User: Which surface of profilin, an actin-binding protein, does this nanobody cover? The profilin comes from Calanoida.

Target: MSWQQYVDTQMIQKQMSKAAIAGQDGSIWAKSNGFNLTPDEVKKILDSYNDPSILASGGINIEGRKYFFLSGTDDVIRGKQGKGGVHLVKTTQTLLIGIYEEPMAPAQAATITESLGEYLKGFGY

Starting nanobody: QVQLVESGGGLVQAGGSLTLSCVASGRTFSIYVMGWFRQAPGKEREFVAAISWDFGFTNYADSVKGRFTISRDDAKNTVYLQMNSLKPEETAVYYCAAMEYVSAPSRPSNYDYWGQGTQVTVSS

The two are predicted to dock like this:
Amino acid sequence: MSWQQYVDTQMIQKQMSKAAIAGQDGSIWAKSNGFNLTPDEVKKILDSYNDPSILASGGINIEGRKYFFLSGTDDVIRGKQGKGGVHLVKTTQTLLIGIYEEPMAPAQAATITESLGEYLKGFGY
Amino acid sequence: QVQLVESGGGLVQAGGSLTLSCVASGRTFSIYVMGWFRQAPGKEREFVAAISWDFGFTNYADSVKGRFTISRDDAKNTVYLQMNSLKPEETAVYYCAAMEYVSAPSRPSNYDYWGQGTQVTVSS
Repeated sequence: MSWQQYVDTQMIQKQMSKAAIAGQDGSIWAKSNGFNLTPDEVKKILDSYNDPSILASGGINIEGRKYFFLSGTDDVIRGKQGKGGVHLVKTTQTLLIGIYEEPMAPAQAATITESLGEYLKGFGY
Repeated sequence: QVQLVESGGGLVQAGGSLTLSCVASGRTFSIYVMGWFRQAPGKEREFVAAISWDFGFTNYADSVKGRFTISRDDAKNTVYLQMNSLKPEETAVYYCAAMEYVSAPSRPSNYDYWGQGTQVTVSS
């Protein structure tokens, strides 16, 4: 089974709009069809876990679109764009990226993305 | 739609070894994690070990590290728990469990399918 199958079954089939799994070097291991995420965007997100001031000044940029920074922890960053948003989970070796839109609520997106994160962390990823 | 059947339990002397098996059947292509849990009388079900089906990554409870080994045979849809240097306090019913929707492997509530259990009794 591949990283692509995790994106498809654990995120997209659970109704995330777009999703990706990336390495902490910025490489994209898998992403949903049509998700125009770039490695530069991944790297900037990863940098923001080390320097949160990046989020306050520039927001979260994905597919060239800005998401308003709502909140974050050491592992979780949340962004908003209209009634949709992004849920970002950093694990031991990855960054999980989940884009949600109506009718999905932010709490649902958090559960979906963080469940996959807890699985990866539980196995050292 | 997944059935799990454990086998290999029994009576063993302290310091001895047992191998548990769990055969999965039904819609097994959807399983991402197999795990072993155990429950002694009057106690909560506790995590023993888990293996990710695709990558073979493992996680063990601290109390069994170095003595227990989880492994799988993908061709037979079977997971094994090799238990060495068994202690009397490891007497319990051992349950095989499977996870379709991934989450933390150590929590019983995250597992979607459960076997009936197999008794392991470790005599002193």

Model: It covers a mostly helical patch near the target's two ends, including Y6, Q10, Y119 and F123. Numbering is sequential along each chain, with no antibody scheme. All structures and binding effects here are computed, not measured. Each design is compared with the reference, the best one so far.

User: How does D54->F in CDR2 change affinity?

Model: It is predicted to lower it. The binder's D54 lies against target M1, and phenylalanine also reaches Y6. The extra contact doesn't explain the loss, though this site may prefer something smaller or more polar.

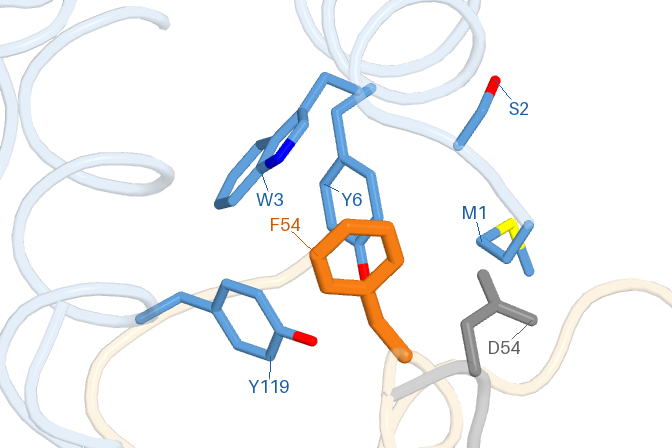
D54->F near target M1 and Y6, with the old side chain gray, the new one orange and target residues blue. Throughout, dashed lines are the polar contacts of just the one model drawn; the discussion ignores those that don't recur across predictions.

User: True or false: F55->V in CDR2 would favor binding.

Model: False; predicted binding weakens. The binder's F55 rests against target W3 and Y6, whereas valine meets only M1, and binder S52 loses contact with F123. Valine is probably too short for those aromatic neighbors.

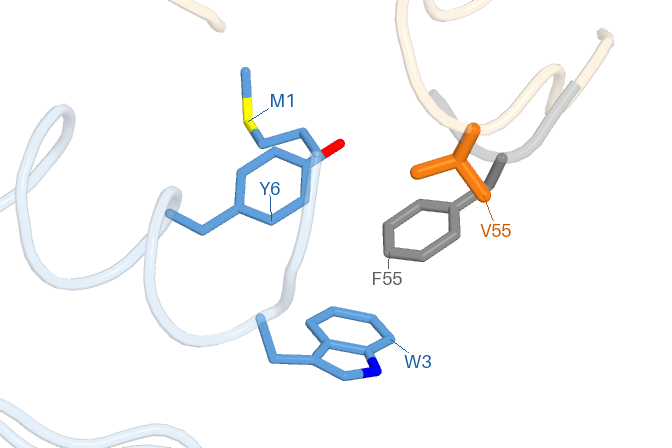
F55->V near target M1, W3 and Y6.

User: What does S103->P in CDR3 do to affinity?

Model: It sharply reduces predicted affinity. The serine only grazes target S115, E118 and Y119, yet with proline no reliable complex emerges. Proline restricts the backbone and removes its amide hydrogen, which may distort the loop.

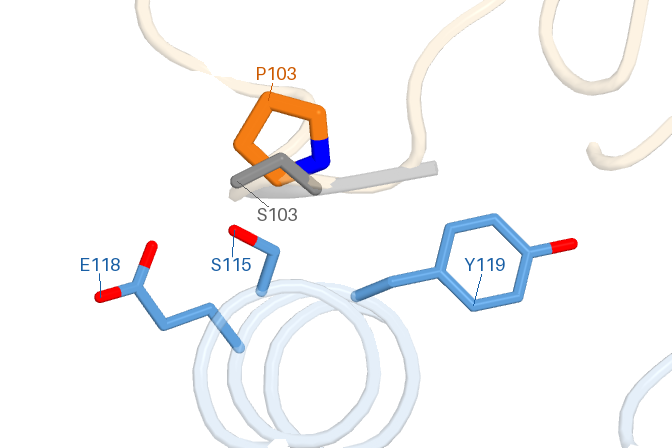
S103->P near target S115, E118 and Y119.

User: How do D54->N and CDR3's P105->L together change affinity?

Model: They are predicted to raise it, so this design becomes the reference. Asparagine keeps the contact with target M1 and also touches and hydrogen-bonds to Y6. Leucine covers target G122 and F123, as proline does. A neutral polar group and a flexible hydrophobe both look suitable, but their contributions can't be separated.

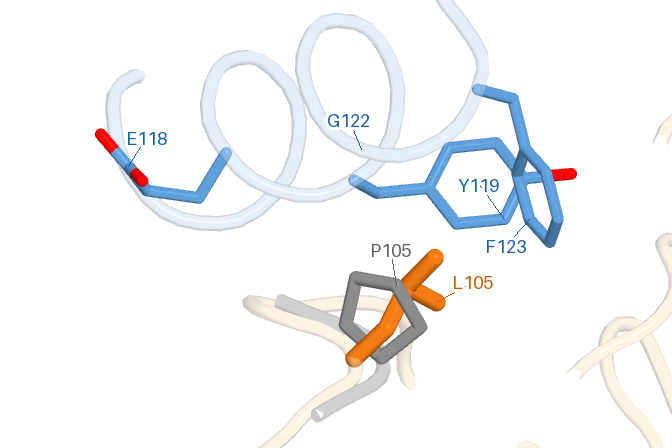
P105->L near target G122 and F123.

User: True or false: Y32->L in CDR1 would favor binding.

Model: False; predicted binding is about the same, and the reference stays. Tyrosine touches target M1 and Y6 and hydrogen-bonds to T9. Leucine loses that bond but nestles against Q5, Y6 and Q10, which may compensate.

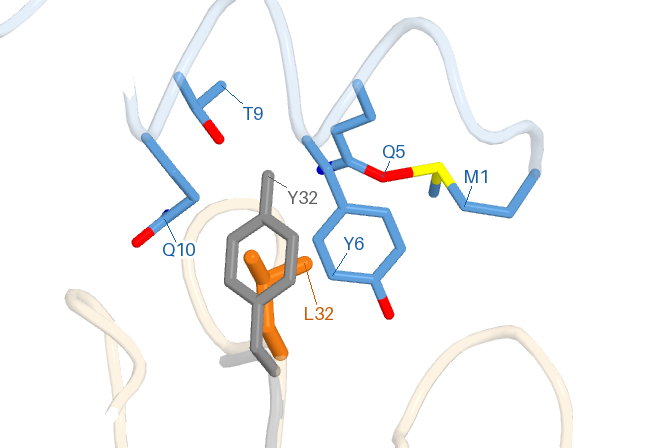
Y32->L near target Q5, Y6, T9 and Q10.

User: What does F57->T in CDR2 do to affinity?

Model: It raises predicted affinity and is carried forward. Phenylalanine leans on target F123 and Y125, while threonine only brushes F123, and binder N59 stops touching that ring. However, binder S52 gains a hydrogen bond to Y119, and binder F55 now reaches Y119 and L120. Removing bulk may let these neighbors settle closer.

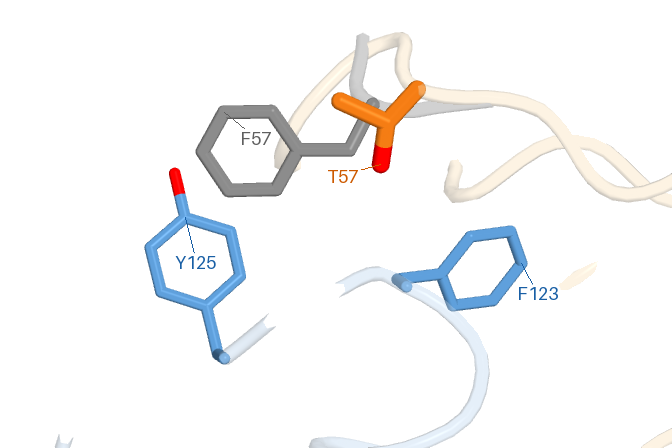
F57->T near target F123 and Y125.

User: How does F55->H change affinity?

Model: Predicted affinity falls steeply. The binder's F55 now sits among target W3, Y6, Y119, L120 and Y125, and histidine yields no dependable binding pose. Its smaller, polar ring probably suits this hydrophobic pocket poorly. Together with valine, it suggests that both size and nonpolar character matter.

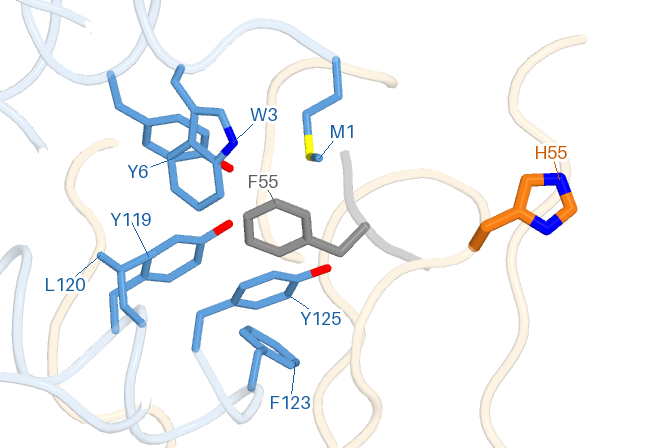
F55->H overlaid on the reference's pose, near target W3, Y6, Y119, L120 and Y125.

User: True or false: W53->L in CDR2 would favor binding.

Model: True, as modelled, and this design becomes the reference. Neither side chain touches the target consistently, so contacts don't explain the gain. An effect on the loop's shape is possible.

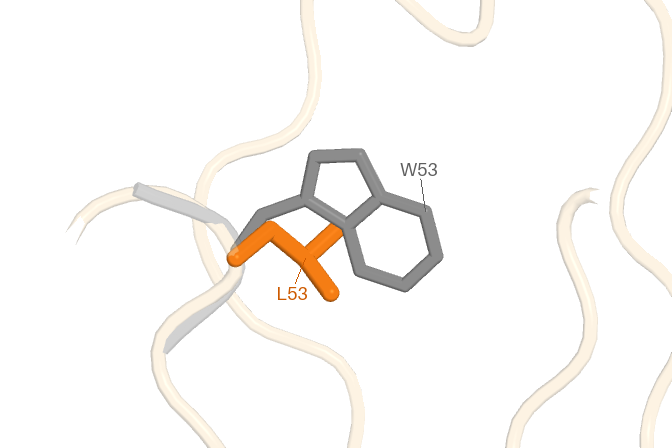
W53->L, with no target residue close enough to be drawn.

User: What do T58->L in CDR2 and V102->Q in CDR3 do to affinity?

Model: They greatly reduce predicted affinity, leaving no credible pose. The binder's T58 hardly meets target F123, but its V102 fits against Q10, L116 and Y119, with a backbone hydrogen bond to Q10. A longer, polar side chain there is the likelier cause, though this pair alone can't establish that.

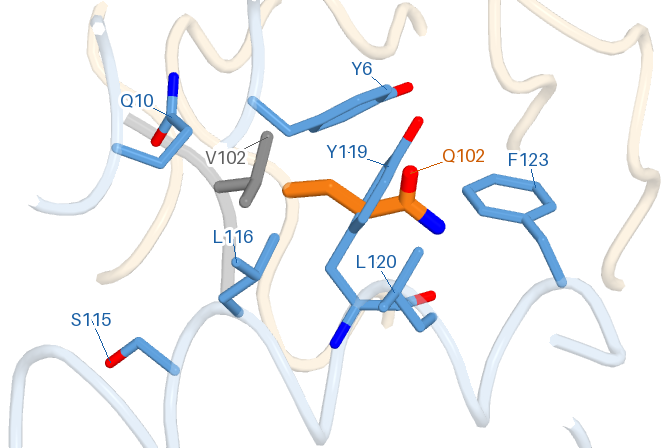
V102->Q overlaid on the reference's pose, near target Q10, L116 and Y119.

User: How do Y32->Q and S103->T change affinity?

Model: They are expected to lower it. Tyrosine here touches target M1, Q5 and Y6 and hydrogen-bonds to Q5 and T9; glutamine merely skims M1 and Y119. Threonine keeps serine's contact with S115. Binder A50 gains contact with F123, but binder N54 loses its packing against Y6, E100 its backbone bond to Q10, and Y101 its contact with K14. Position 32 may need hydrophobic bulk, though neither mutation is isolated.

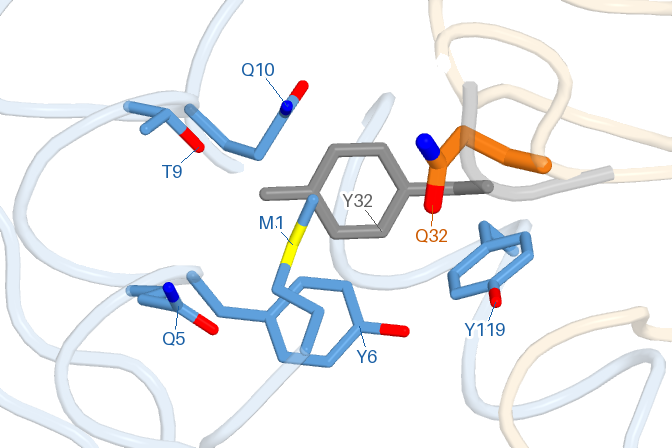
Y32->Q near target M1, Q5, Y6 and T9.

User: True or false: V102->I would favor binding.

Model: False; predicted binding is far weaker. Isoleucine still touches target Q10, L116 and Y119, but valine's backbone bond to Q10 disappears, as does binder E100's. Binder Y32 leaves Q5 and bonds to Q10 instead. The site seems so tight that an extra carbon displaces the backbone.

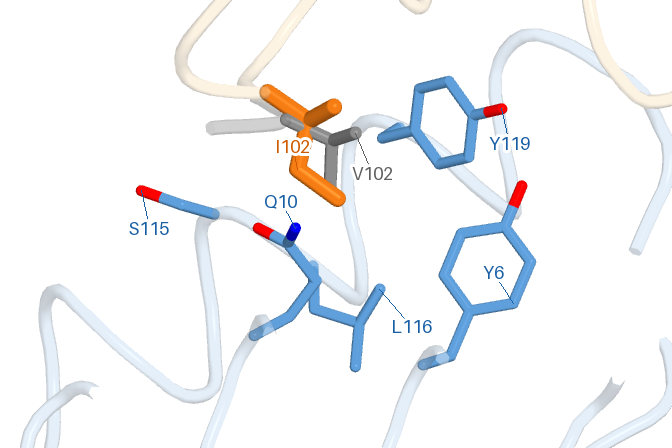
V102->I near target Q10, L116 and Y119.

User: What do I51->N and T57->P in CDR2 do to affinity?

Model: They cut predicted affinity severely, with no trustworthy pose. Both original residues only graze target F123, so lost contacts explain little. Asparagine may disturb the nanobody's own packing, or proline may bend the loop.

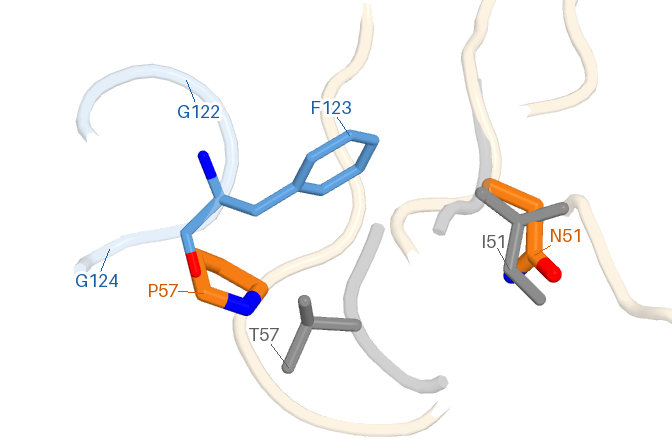
I51->N and T57->P overlaid on the reference's pose, near target G122 and F123.

User: How does V102->D change affinity?

Model: Predicted affinity drops heavily, and no convincing complex forms. Aspartate would bury a charge where valine meets target L116 and Y119. Alongside isoleucine, this suggests the site needs something both compact and nonpolar.

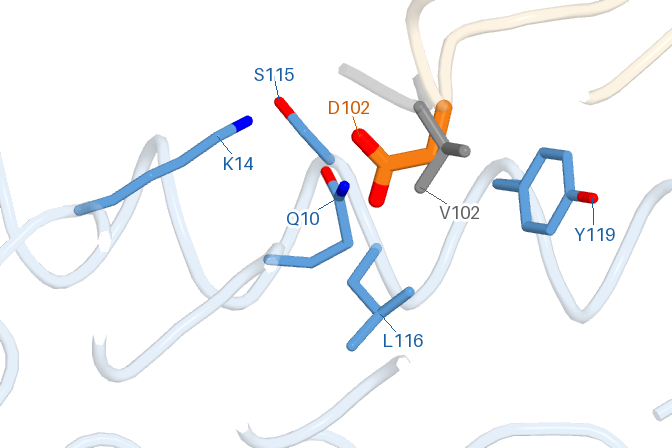
V102->D near target Q10, L116 and Y119.

User: True or false: I51->Y would favor binding.

Model: False; predicted binding is essentially unaffected, so isoleucine stays. Either residue just brushes target F123, and binder A50's new contact with that ring brings no evident benefit.

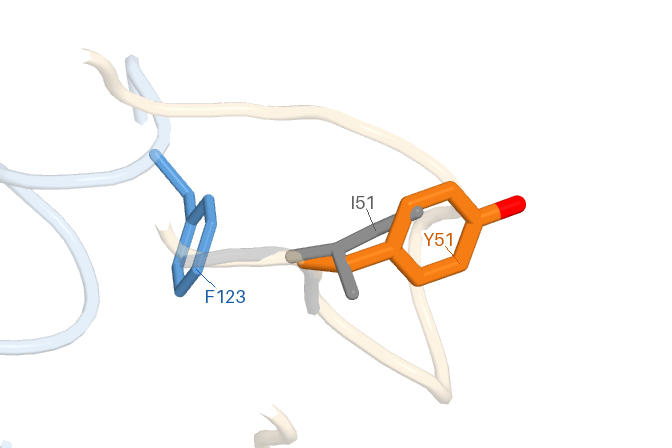
I51->Y near target F123.

User: What does T58->L alone do to affinity?

Model: It leaves predicted affinity about level and isn't kept. Leucine, like threonine, scarcely reaches target F123, although binder T57 now rests against it. This points to V102->Q as the damaging mutation in the earlier pair.

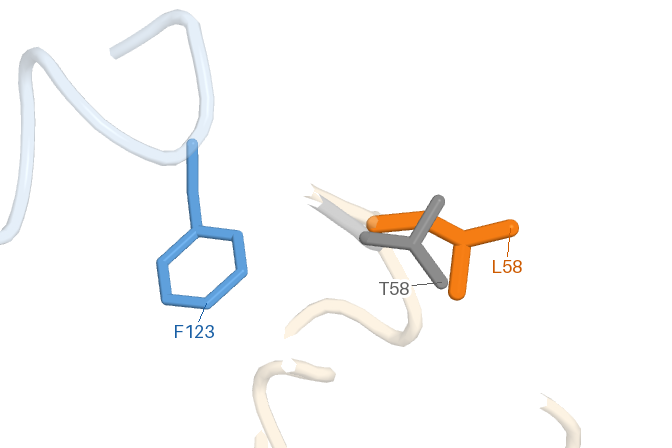
T58->L near target F123.

User: How do S52->I and F55->V in CDR2 change affinity?

Model: They are predicted to lower it greatly, and no reliable pose remains. The binder's S52 hydrogen-bonds to target Y119 and touches F123. Isoleucine lacks its hydroxyl, while valine probably underfills the pocket between W3 and Y119. Valine alone is unfavorable in the starting nanobody, so isoleucine's share is uncertain.

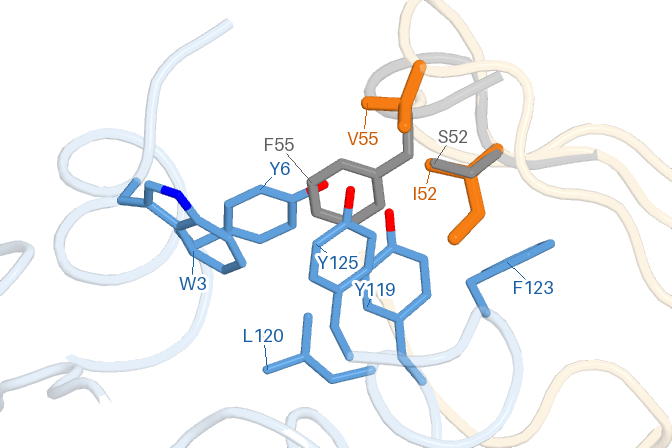
S52->I and F55->V overlaid on the reference's pose, near target W3, Y6, Y119 and F123.

User: True or false: Y101->W in CDR3 would favor binding.

Model: False; predicted binding hardly changes, and tyrosine stays. Both rings lie against target K14, and tryptophan also reaches Q13. This polar edge seems to offer little reward for a larger ring.

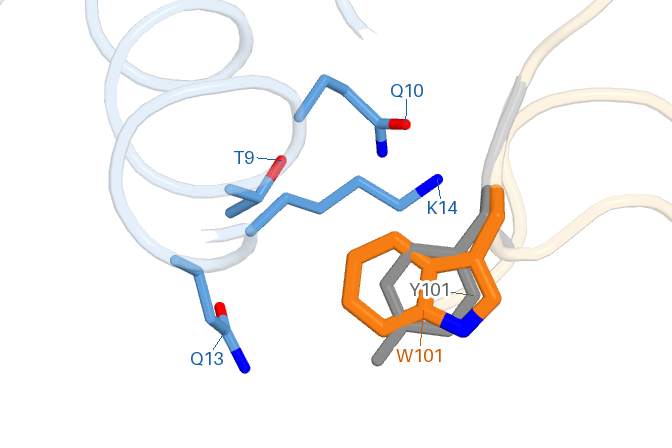
Y101->W near target Q13 and K14.

User: Which design is best overall?

Model: The one carrying W53->L, D54->N, F57->T and P105->L. Its predicted binding is far better than the starting nanobody's, and its interface is modelled with confidence.

Final nanobody: QVQLVESGGGLVQAGGSLTLSCVASGRTFSIYVMGWFRQAPGKEREFVAAISLNFGTTNYADSVKGRFTISRDDAKNTVYLQMNSLKPEETAVYYCAAMEYVSALSRPSNYDYWGQGTQVTVSS

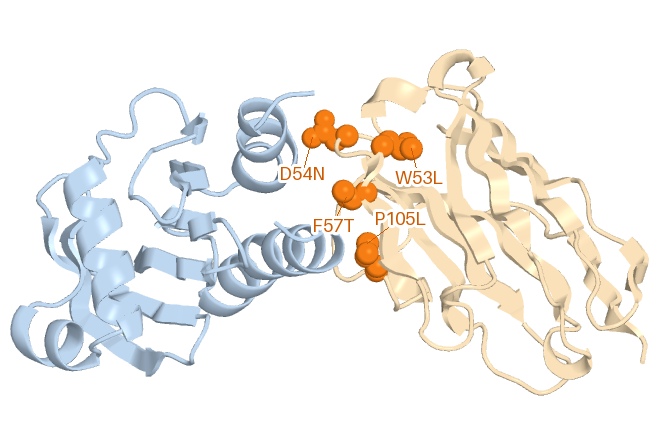
The whole final complex, with the target pale blue, the binder pale orange and the side chains that differ from the start as orange spheres.

User: What does this target want from a binder?

Model: The predictions favor nonpolar side chains closely fitted to its hydrophobic sites. Binder F55 supplies a large ring among target W3, Y6, Y119, L120 and Y125. Binder V102 supplies a compact side chain against L116 and Y119, with the backbone of V102 and E100 bonding to Q10. Binder V33 and L105 help cover target F123.

Around these, the favored design makes hydrogen bonds from binder S52 to Y119, N54 to Y6, N59 to the G122 backbone, and Y32 to Q5 and T9, although leucine does about as well at 32. Threonine at 57 and leucine at 53 are preferred to the original aromatics, while 51, 58 and 101 each tolerate a larger residue.

The predictions argue against smaller or polar residues at binder position 55, larger, polar or charged ones at 102, phenylalanine at 54 and proline at 103. They also disfavor Q32 with T103, and N51 with P57.